The target was the ribosome maturation factor RimM from Borreliella afzelii: MFIKGVILSSYGVNGYARIKSISNNFCDFINLKNNKVLLKKSNGFAIEVKVIDVNIKSNSLFLKFEGIDAPESVKPLIGFELWVDDSLASSLKEGEYYLGKLIGYTIVNDNRKLGEVVAFFEYLNNVFLEVKVGIKFFFIPFLSIYIGNIDAREKTIELKVLDLLR

The starting design was a 72-residue minibinder: HTIVSITDQDEKNLKIIHLIVELLNRIRNRRGRRGDDEEEALISQLSTFLSSDEIEELIKELRKRMKRRDDQ

Backbone model:
Amino acid sequence: MFIKGVILSSYGVNGYARIKSISNNFCDFINLKNNKVLLKKSNGFAIEVKVIDVNIKSNSLFLKFEGIDAPESVKPLIGFELWVDDSLASSLKEGEYYLGKLIGYTIVNDNRKLGEVVAFFEYLNNVFLEVKVGIKFFFIPFLSIYIGNIDAREKTIELKVLDLLR
Amino acid sequence: HTIVSITDQDEKNLKIIHLIVELLNRIRNRRGRRGDDEEEALISQLSTFLSSDEIEELIKELRKRMKRRDDQ
């Protein structure tokens, strides 16, 4: 399990809670709907609750929890950490990635570190990773012939072939 | 926040992508503002697939990103 947010305040009259996103990404909370999460206090007290709604308004994130139906029920939870199972780490379909989160990943080939993703470039519906290798920079198309396993835990991207690093 | 997936490409699109990568790499690692002969050859090859406006946009976007980095 990992921390994804913190309860900031009660919102509305039906028991919605305003949430601080640790990553500053609100959209990756959408996959929490209909899933159980852990609300954890610093002293170790924790309750498991089901998320039944995710609402994003302007620059604010709100969650509704099953059984928490009034402001009076939310207020004691202010300051609780929202912890999620590792299987919920991504709101994305299999094989999808948030492009900006790949910045800082290590490029590896055959278990050898080659460089680091420093930026990305988008052109004509194609995505290219900009990778620093030593003092040089290379663009790697985000295509299966070049890109292998992406490990979010180790923050690595496998580069399957090296012919673009000339 | 842009969401991307790893995709496959057909043979025609892959050739275009390789030419784009070669051009981007050459411009990105260029020490000065010279050495344009190979760049012109790549641009000429790209022009068989892309309009002049598309090629201008490619170079414009790359130069915009390089403006503060490696040129002193």
């Amino acid at each position: 399990m990992f921390i994804k947010g913190v309860i900031l305040s009660s919102y509305g009259v039906n028991g919605y809670a305003r949430i601080k996103s640790i990553s500053n990404n609100f959209c990756d909370f959408i996959n929490l709907k209909n899933n159980k999460v852990l609300l954890k206090k610093s002293n170790g007290f924790a309750i498991e609750v089901k998320v039944i709604d995710v609402n994003i308004k302007s620059n604010s994130l709100f969650l509704k929890f099953e059984g928490i139906d009034a402001p009076e029920s939310v207020k004691p939870l202010i300051g609780f950490e929202l912890w999620v199972d590792d299987s919920l780490a991504s709101s994305l379909k299999e094989g999808e990635y948030y492009l900006g989160k790949l910045i800082g990943y290590t490029i590896v080939n055959d278990n050898r570190k080659l460089g680091e993703v420093v930026a990305f470039f988008e052109y004509l519906n194609n995505v290219f990773l900009e990778v620093k290798v030593g003092i040089k920079f290379f663009f790697i198309p985000f295509l299966s012939i070049y890109i292998g396993n992406i490990d979010a835990r180790e923050k690595t991207i496998e580069l399957k072939v090296l012919d673009l690093l000339r | 926040h842009t969401i991307v997936s790893i995709t496959d490409q057909d043979e025609k699109n892959l050739k275009i992508i390789h030419l784009i990568v070669e051009l981007l790499n050459r411009i990105r690692n260029r020490r000065g503002r010279r050495g344009d002969d190979e760049e012109e050859a790549l641009i000429s090859q790209l022009s068989t697939f892309l309009s002049s406006d598309e090629i201008e946009e490619l170079i414009k976007e790359l130069r915009k990103r390089m403006k503060r980095r490696d040129d002193q």

The site was rich in aromatic side chains. The binder's short N-terminal strand paired with the target strand around Y97, its first helix crossed F128, F139 and P141, and its third helix lay against F121 and Y123. Residues numbered above 72 belong to the target, and the rest to the binder unless stated otherwise.

All structures, and the effect of every replacement, were predicted by computer rather than measured. Each candidate was built from and compared with the reference, the best design so far.

The first candidate changed N to D at position 25, E to M at 57, L to S at 58 and R to L at 65. N25 had hydrogen-bonded to the backbone of F139 and L164, L58 and R65 had touched F121, and E57 had no steady partner. Predicted affinity fell sharply. D25 lost both bonds, as expected of a side chain that cannot donate them, and S58 no longer reached F121.

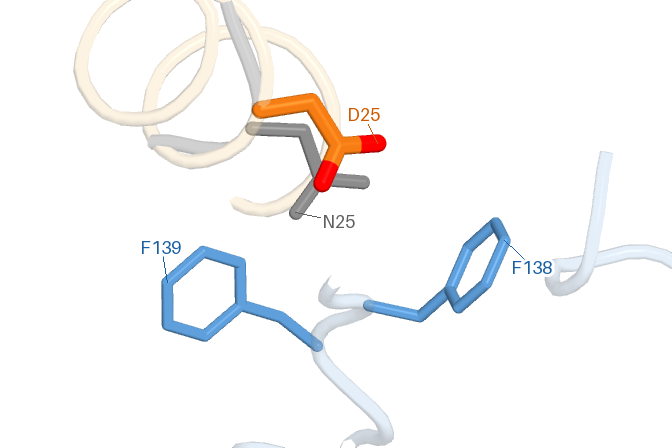
N to D at position 25 near F138 and F139, with the old side chain gray (overlaid on the new pose), the new one orange and target residues blue. Dashes in these pictures mark polar contacts in a single prediction; a bond that most other predictions lack is treated as absent in the text.

Next came L to M at position 24 and E to R at 61. Both old residues had touched F121, and L24 also F139. This was a better predicted binder and became the reference. M24 additionally reached F128, while R61 hydrogen-bonded to the backbone of E122. Flexible methionine may have fitted the aromatic cluster more closely, though either replacement could have been responsible.

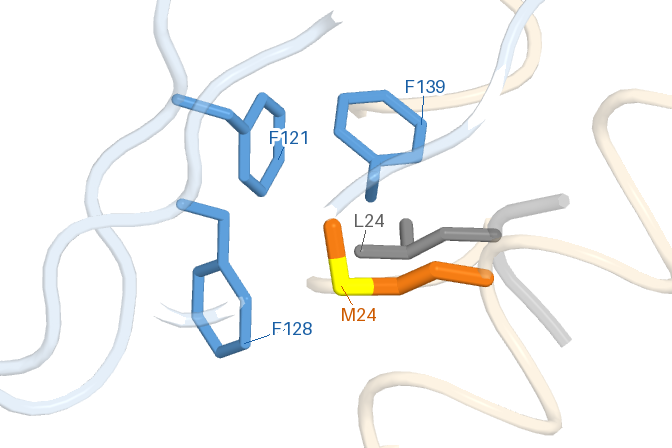
L to M at position 24, with F121, F128 and F139.

R to A at position 28 was combined with I to M at 55 and R to Q at 69. Both arginines had formed salt bridges with E130, and R28 had covered F137 and F139; I55 only grazed Y123. A large predicted loss followed. Both bridges vanished and alanine scarcely reached the rings, probably leaving this patch short of charge pairing and nonpolar cover.

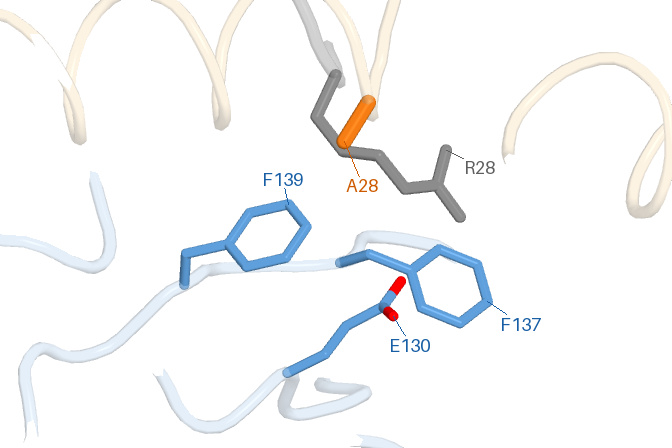
R to A at position 28, with E130, F137 and F139.

Another candidate changed I to L at position 6, V to I at 21 and M to I at 24. I6 had nestled among F142, L143, S144, I147 and I150, while V21 and M24 shared F128 and F139. It was a much poorer predicted binder. L6 gained a backbone bond to G95, but neither new isoleucine touched F128, and N25 lost its bond to F139. Bulky branched side chains may have shifted the first helix.

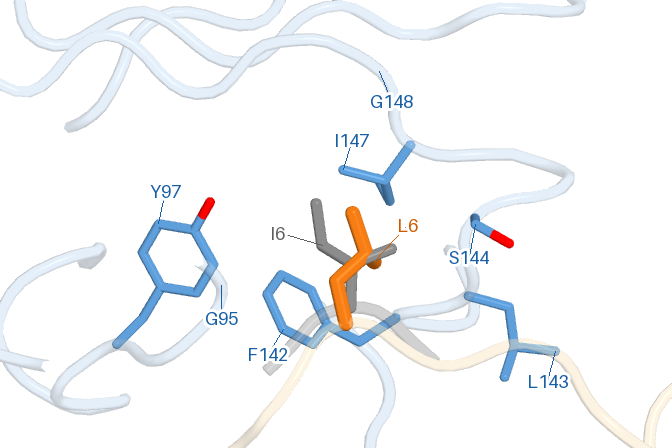
I to L at position 6, with G95, Y97, F142, L143, S144 and I147.

I to L at position 6 returned with Q to G at 9 and R to M at 28. I6 had occupied its pocket, Q9 had touched L143, and R28 had contacted E130, F137 and F139. Predicted affinity rose, and all three were carried forward. L6 again bonded to G95, G9 hardly met L143, and M28 rested on F139. The salt bridge from position 28 was evidently dispensable, and the previous loss more likely arose at 21 or 24.

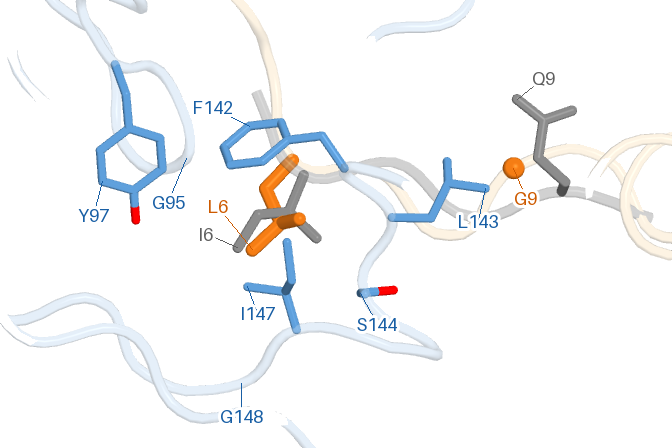
I to L at position 6 and Q to G at 9, with G95, F142, L143, S144 and I147.

The next replacements were L to W at position 6, L to V at 50, L to P at 58 and R to L at 61. The leucines had touched the F142 pocket, L124 and the F121–Y123 pair respectively, and R61 had bonded to E122. The predicted loss was large. W6 lost F142 and I147, V50 hardly reached L124, and L61 could not make the bond. Proline kept its contacts but may have strained the helix.

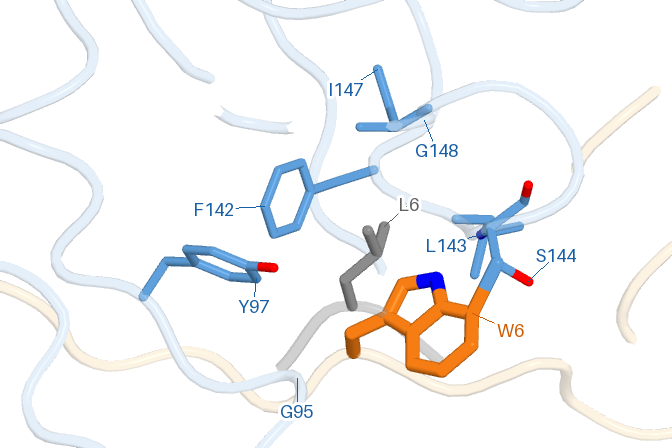
L to W at position 6, with G95, F142, L143, S144 and I147.

T to W at position 2 came with N to V at 25, M to I at 28 and R to T at 65. T2 had paired with the L99 backbone, N25 had made its two hydrogen bonds, M28 had touched F139, and R65 had engaged F120, F121 and E130. Predicted affinity fell. W2 kept the pairing and I28 added F137, but V25 lost both bonds and T65 made only glancing contact, either a plausible cause.

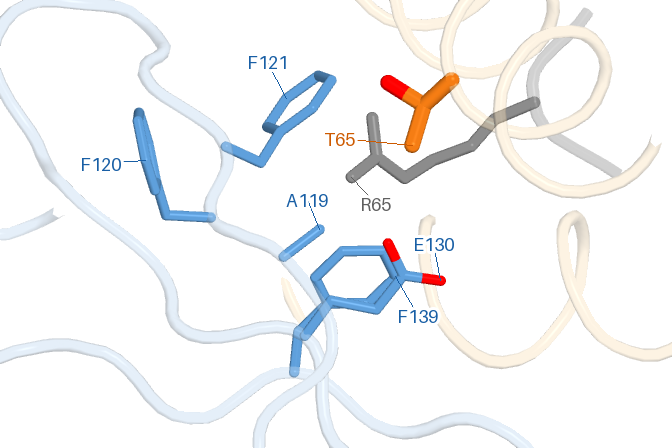
R to T at position 65, with F120, F121 and E130.

L to Q at position 58 was paired with R to P at 69. L58 had spanned F121 and Y123, and R69 had met E130 and F137. The result was a far poorer predicted binder. Q58 retained only Y123, and P69 had no steady partner. The third helix had probably lost two supports at once.

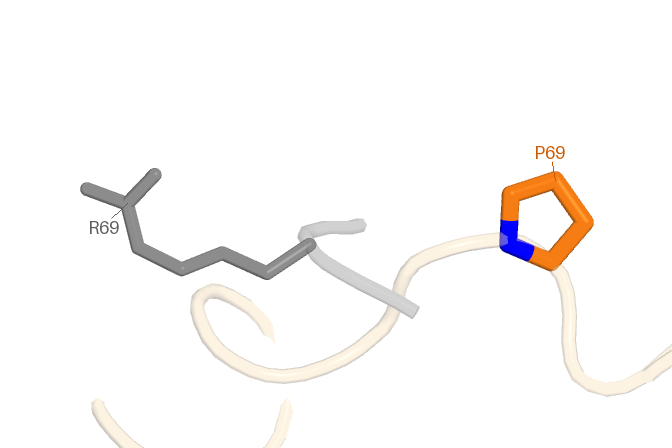
R to P at position 69, with the old binder overlaid on the new pose.

A further candidate changed V to A at position 21, R to K at 61 and R to D at 65. V21 had touched F128, F139, P141 and L164, R61 had bonded to E122, and R65 had paired with E130. Predicted affinity was essentially unchanged, so the reference stood. A21 lost only F139, and K61 kept the bond. D65 still touched F121 but put like charge near E130, suggesting that this salt bridge also mattered little.

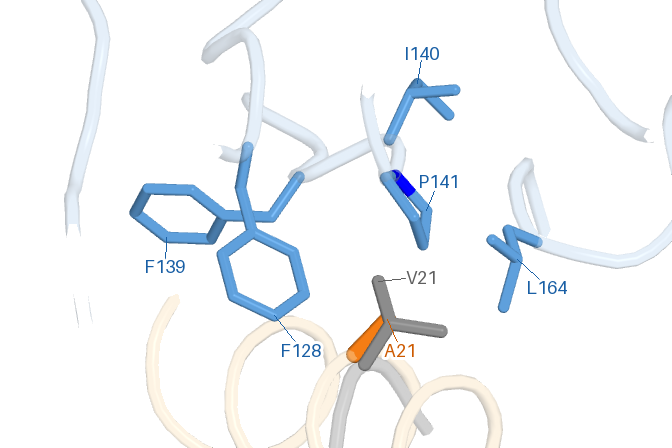
V to A at position 21, with F128, F139, P141 and L164.

N to T at position 29 was tried with L to F at 50, L to V at 58 and L to K at 62. N29 had bonded to the F137 backbone, and the leucines had together covered F121, Y123, L124 and F139. Predicted affinity dropped steeply. The binder could not be placed reliably, so no contacts explained the result, although a charge among aromatic rings at 62 would be expected to be costly.

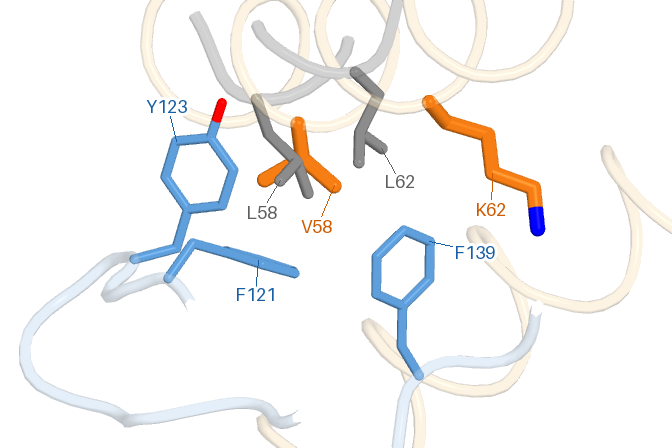
L to V at position 58 and L to K at 62, with F121, Y123 and F139.

Then came L to K at position 14, L to Q at 50, R to V at 61 and L to F at 62. L14 had touched I145, L50 had touched L124, R61 had bonded to E122, and L62 had spanned F121 and F139. This brought a large predicted loss. K14 and F62 kept their partners, but Q50 traded L124 for a bond to Y123, V61 lost its bond, and E54 released Y123 and L124. The third helix may have been less well seated.

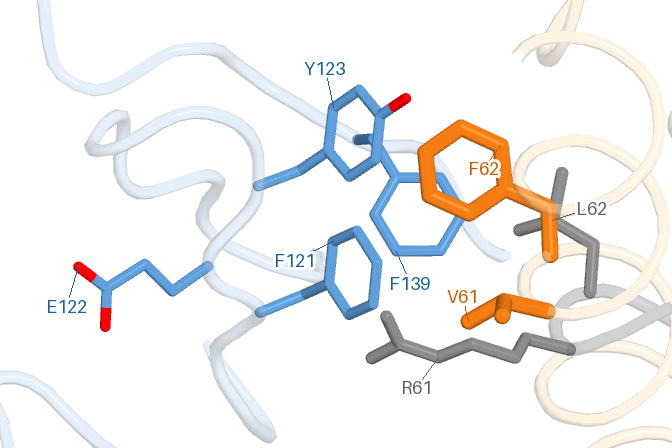
L to F at position 62 and R to V at 61, with F121, E122, Y123 and F139.

I to D at position 3 accompanied G to W at 9 and I to L at 20. I3 had lain against L92, E96 and Y98, G9 had grazed L143, and I20 had touched Y123 and F128. Predicted affinity declined. L20 kept its partners, but the pose shifted and the backbone pairing with Y97 and L99 was lost. An aspartate facing nonpolar residues and acidic E96 could have dislodged the strand, as could the bulky tryptophan.

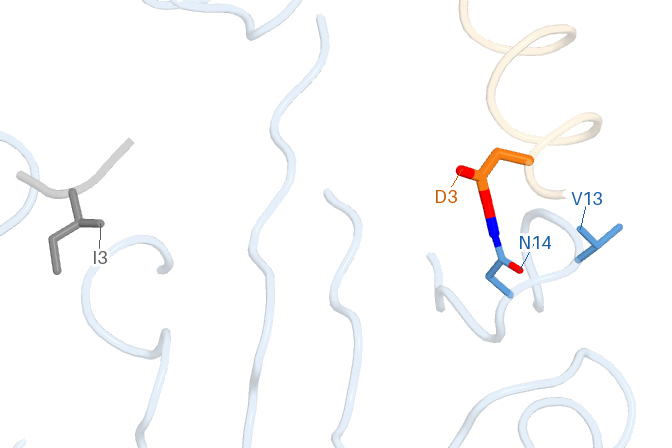
I to D at position 3, with the target's V13 and N14 and the old binder overlaid on the new pose.

Another combination was L to V at position 6, R to L at 61 and R to M at 69. The old residues had bonded to G95, E122 and E130 respectively. It was a poorer predicted binder. All three kept their nonpolar contacts but lost those polar links, suggesting that nonpolar cover alone was insufficient at one or more of these positions.

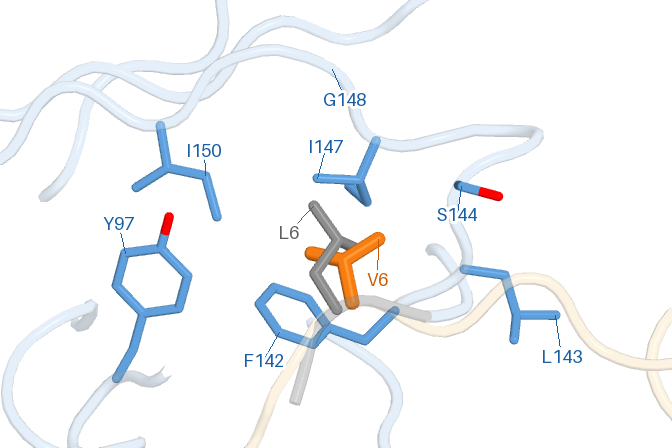
L to V at position 6, with F142, L143, S144 and I147.

S to I at position 5 joined R to K at 61 and L to Y at 62. S5 had only skimmed the target, R61 had bonded to E122, and L62 had touched F121 and F139. Predicted affinity fell a long way. I5 remained peripheral and K61 kept the bond, but Y62 lost F121. As lysine had been tolerated before, tyrosine, perhaps too large here, was the likeliest cause.

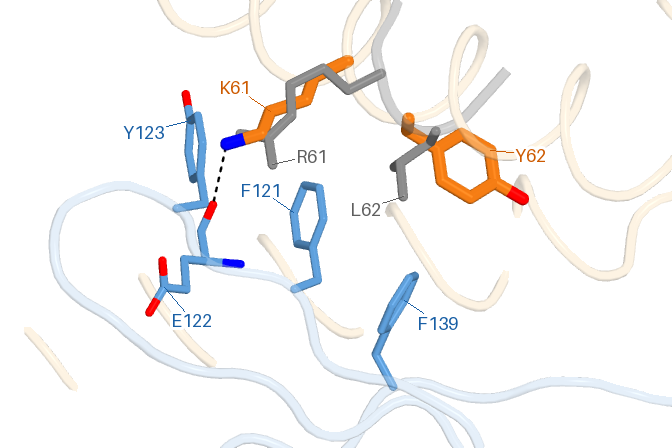
R to K at position 61 and L to Y at 62, with F121, E122, Y123 and F139.

I to V at position 3 was paired with D to K at 8. I3 had touched L92, E96 and Y98, and D8 had hydrogen-bonded to S144. There was no clear predicted change, and neither was kept. V3 preserved all three contacts, while K8 gave up the bond, which apparently contributed little.

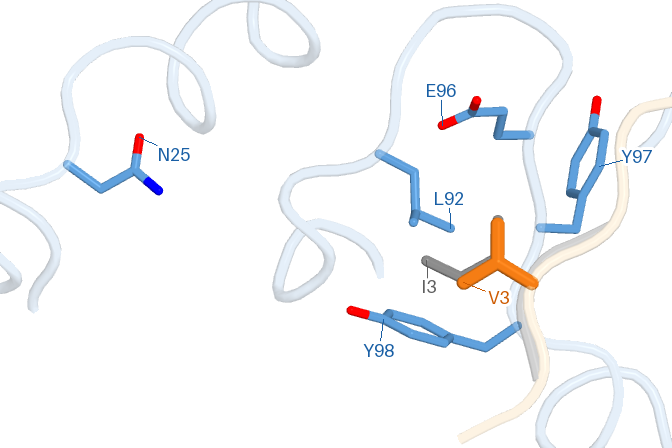
I to V at position 3, with L92, E96 and Y98.

The following candidate changed L to V at position 14, L to F at 58 and L to S at 62. L14 had touched I145, while L58 and L62 had flanked F121. A large predicted loss resulted. V14 kept I145, but F58 touched only Y123 and S62 had no steady partner. Losing both contacts with F121 probably weakened the third helix's hold.

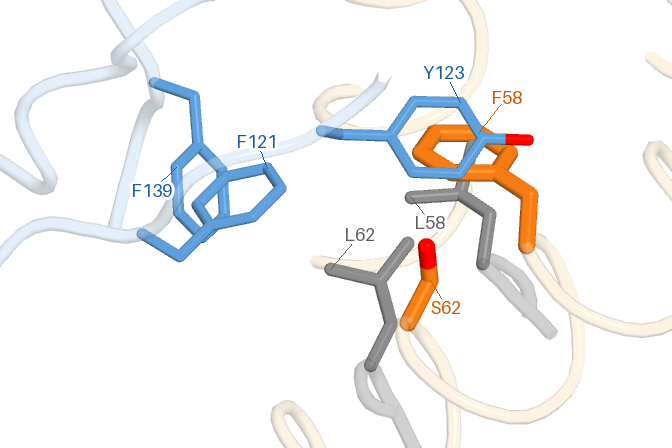
L to F at position 58 and L to S at 62, with F121, Y123 and F139.

D to K at position 8 reappeared with N to Q at 29, E to I at 57 and R to I at 65. D8 had bonded to S144 and N29 to F137, E57 had grazed Y123, and R65 had engaged F120, F121 and E130. This gave a predicted gain and a new reference. Q29 kept the backbone bond, I65 touched only F121, and K8 and I57 made little or no contact. With no new partners, the contacts did not explain the gain.

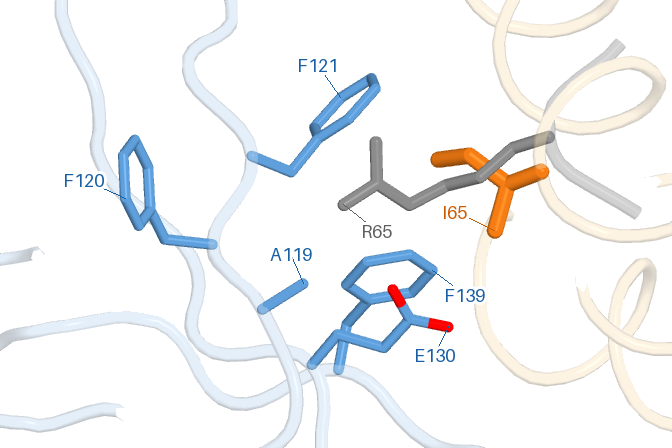
R to I at position 65, with F120, F121 and E130.

T to H at position 2 came with S to K at 5. T2 had paired with L99, and S5 had skimmed G95, E96 and F142. Predicted affinity stayed about level, leaving the reference in place. H2 kept the pairing and added a bond to E122, while K5 touched E96. These probably exposed contacts seemed to add little.

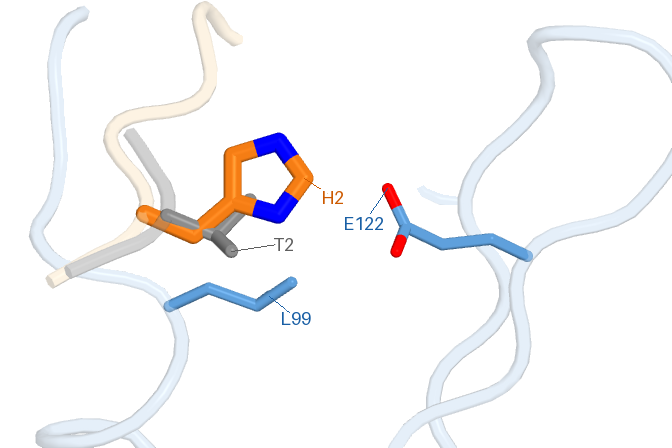
T to H at position 2, with L99 and E122.

The best design was therefore the reference carrying L6, K8, G9, M24, M28, Q29, I57, R61 and I65. It was a far better predicted binder than the start, with a confidently modelled interface: HTIVSLTKGDEKNLKIIHLIVELMNRIMQRRGRRGDDEEEALISQLSTFLSSDEIEILIKRLRKIMKRRDDQ

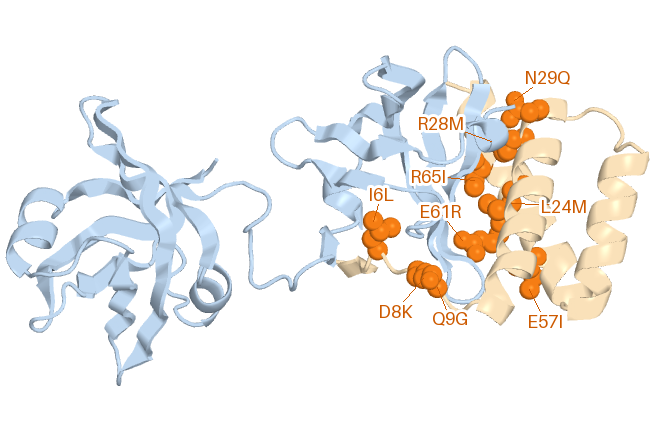
The final complex, with the target pale blue, the binder pale orange and side chains that differ from the start as orange spheres.

For this target, the predictions favored an N-terminal strand paired with Y97 and L99, with a branched nonpolar residue at position 3 and leucine at 6 beside F142 and I147. On the first helix, they favored a small nonpolar residue at 21, methionines at 24 and 28 against the phenylalanines, and amides at 25 and 29 to donate hydrogen bonds to the target backbone.

Around F121, Y123 and L124, they favored leucines at 50, 58 and 62: every candidate that altered one suffered a large predicted loss, though always alongside other replacements. Arginine or lysine suited position 61, and arginine at 69 supplied the one salt bridge to E130 that remained, while 8 and 65 tolerated very different side chains. The predictions argued against acidic residues at 3 or 25, aromatic bulk at 6, 58 or 62, and polar side chains or proline in place of the third helix's contacting leucines.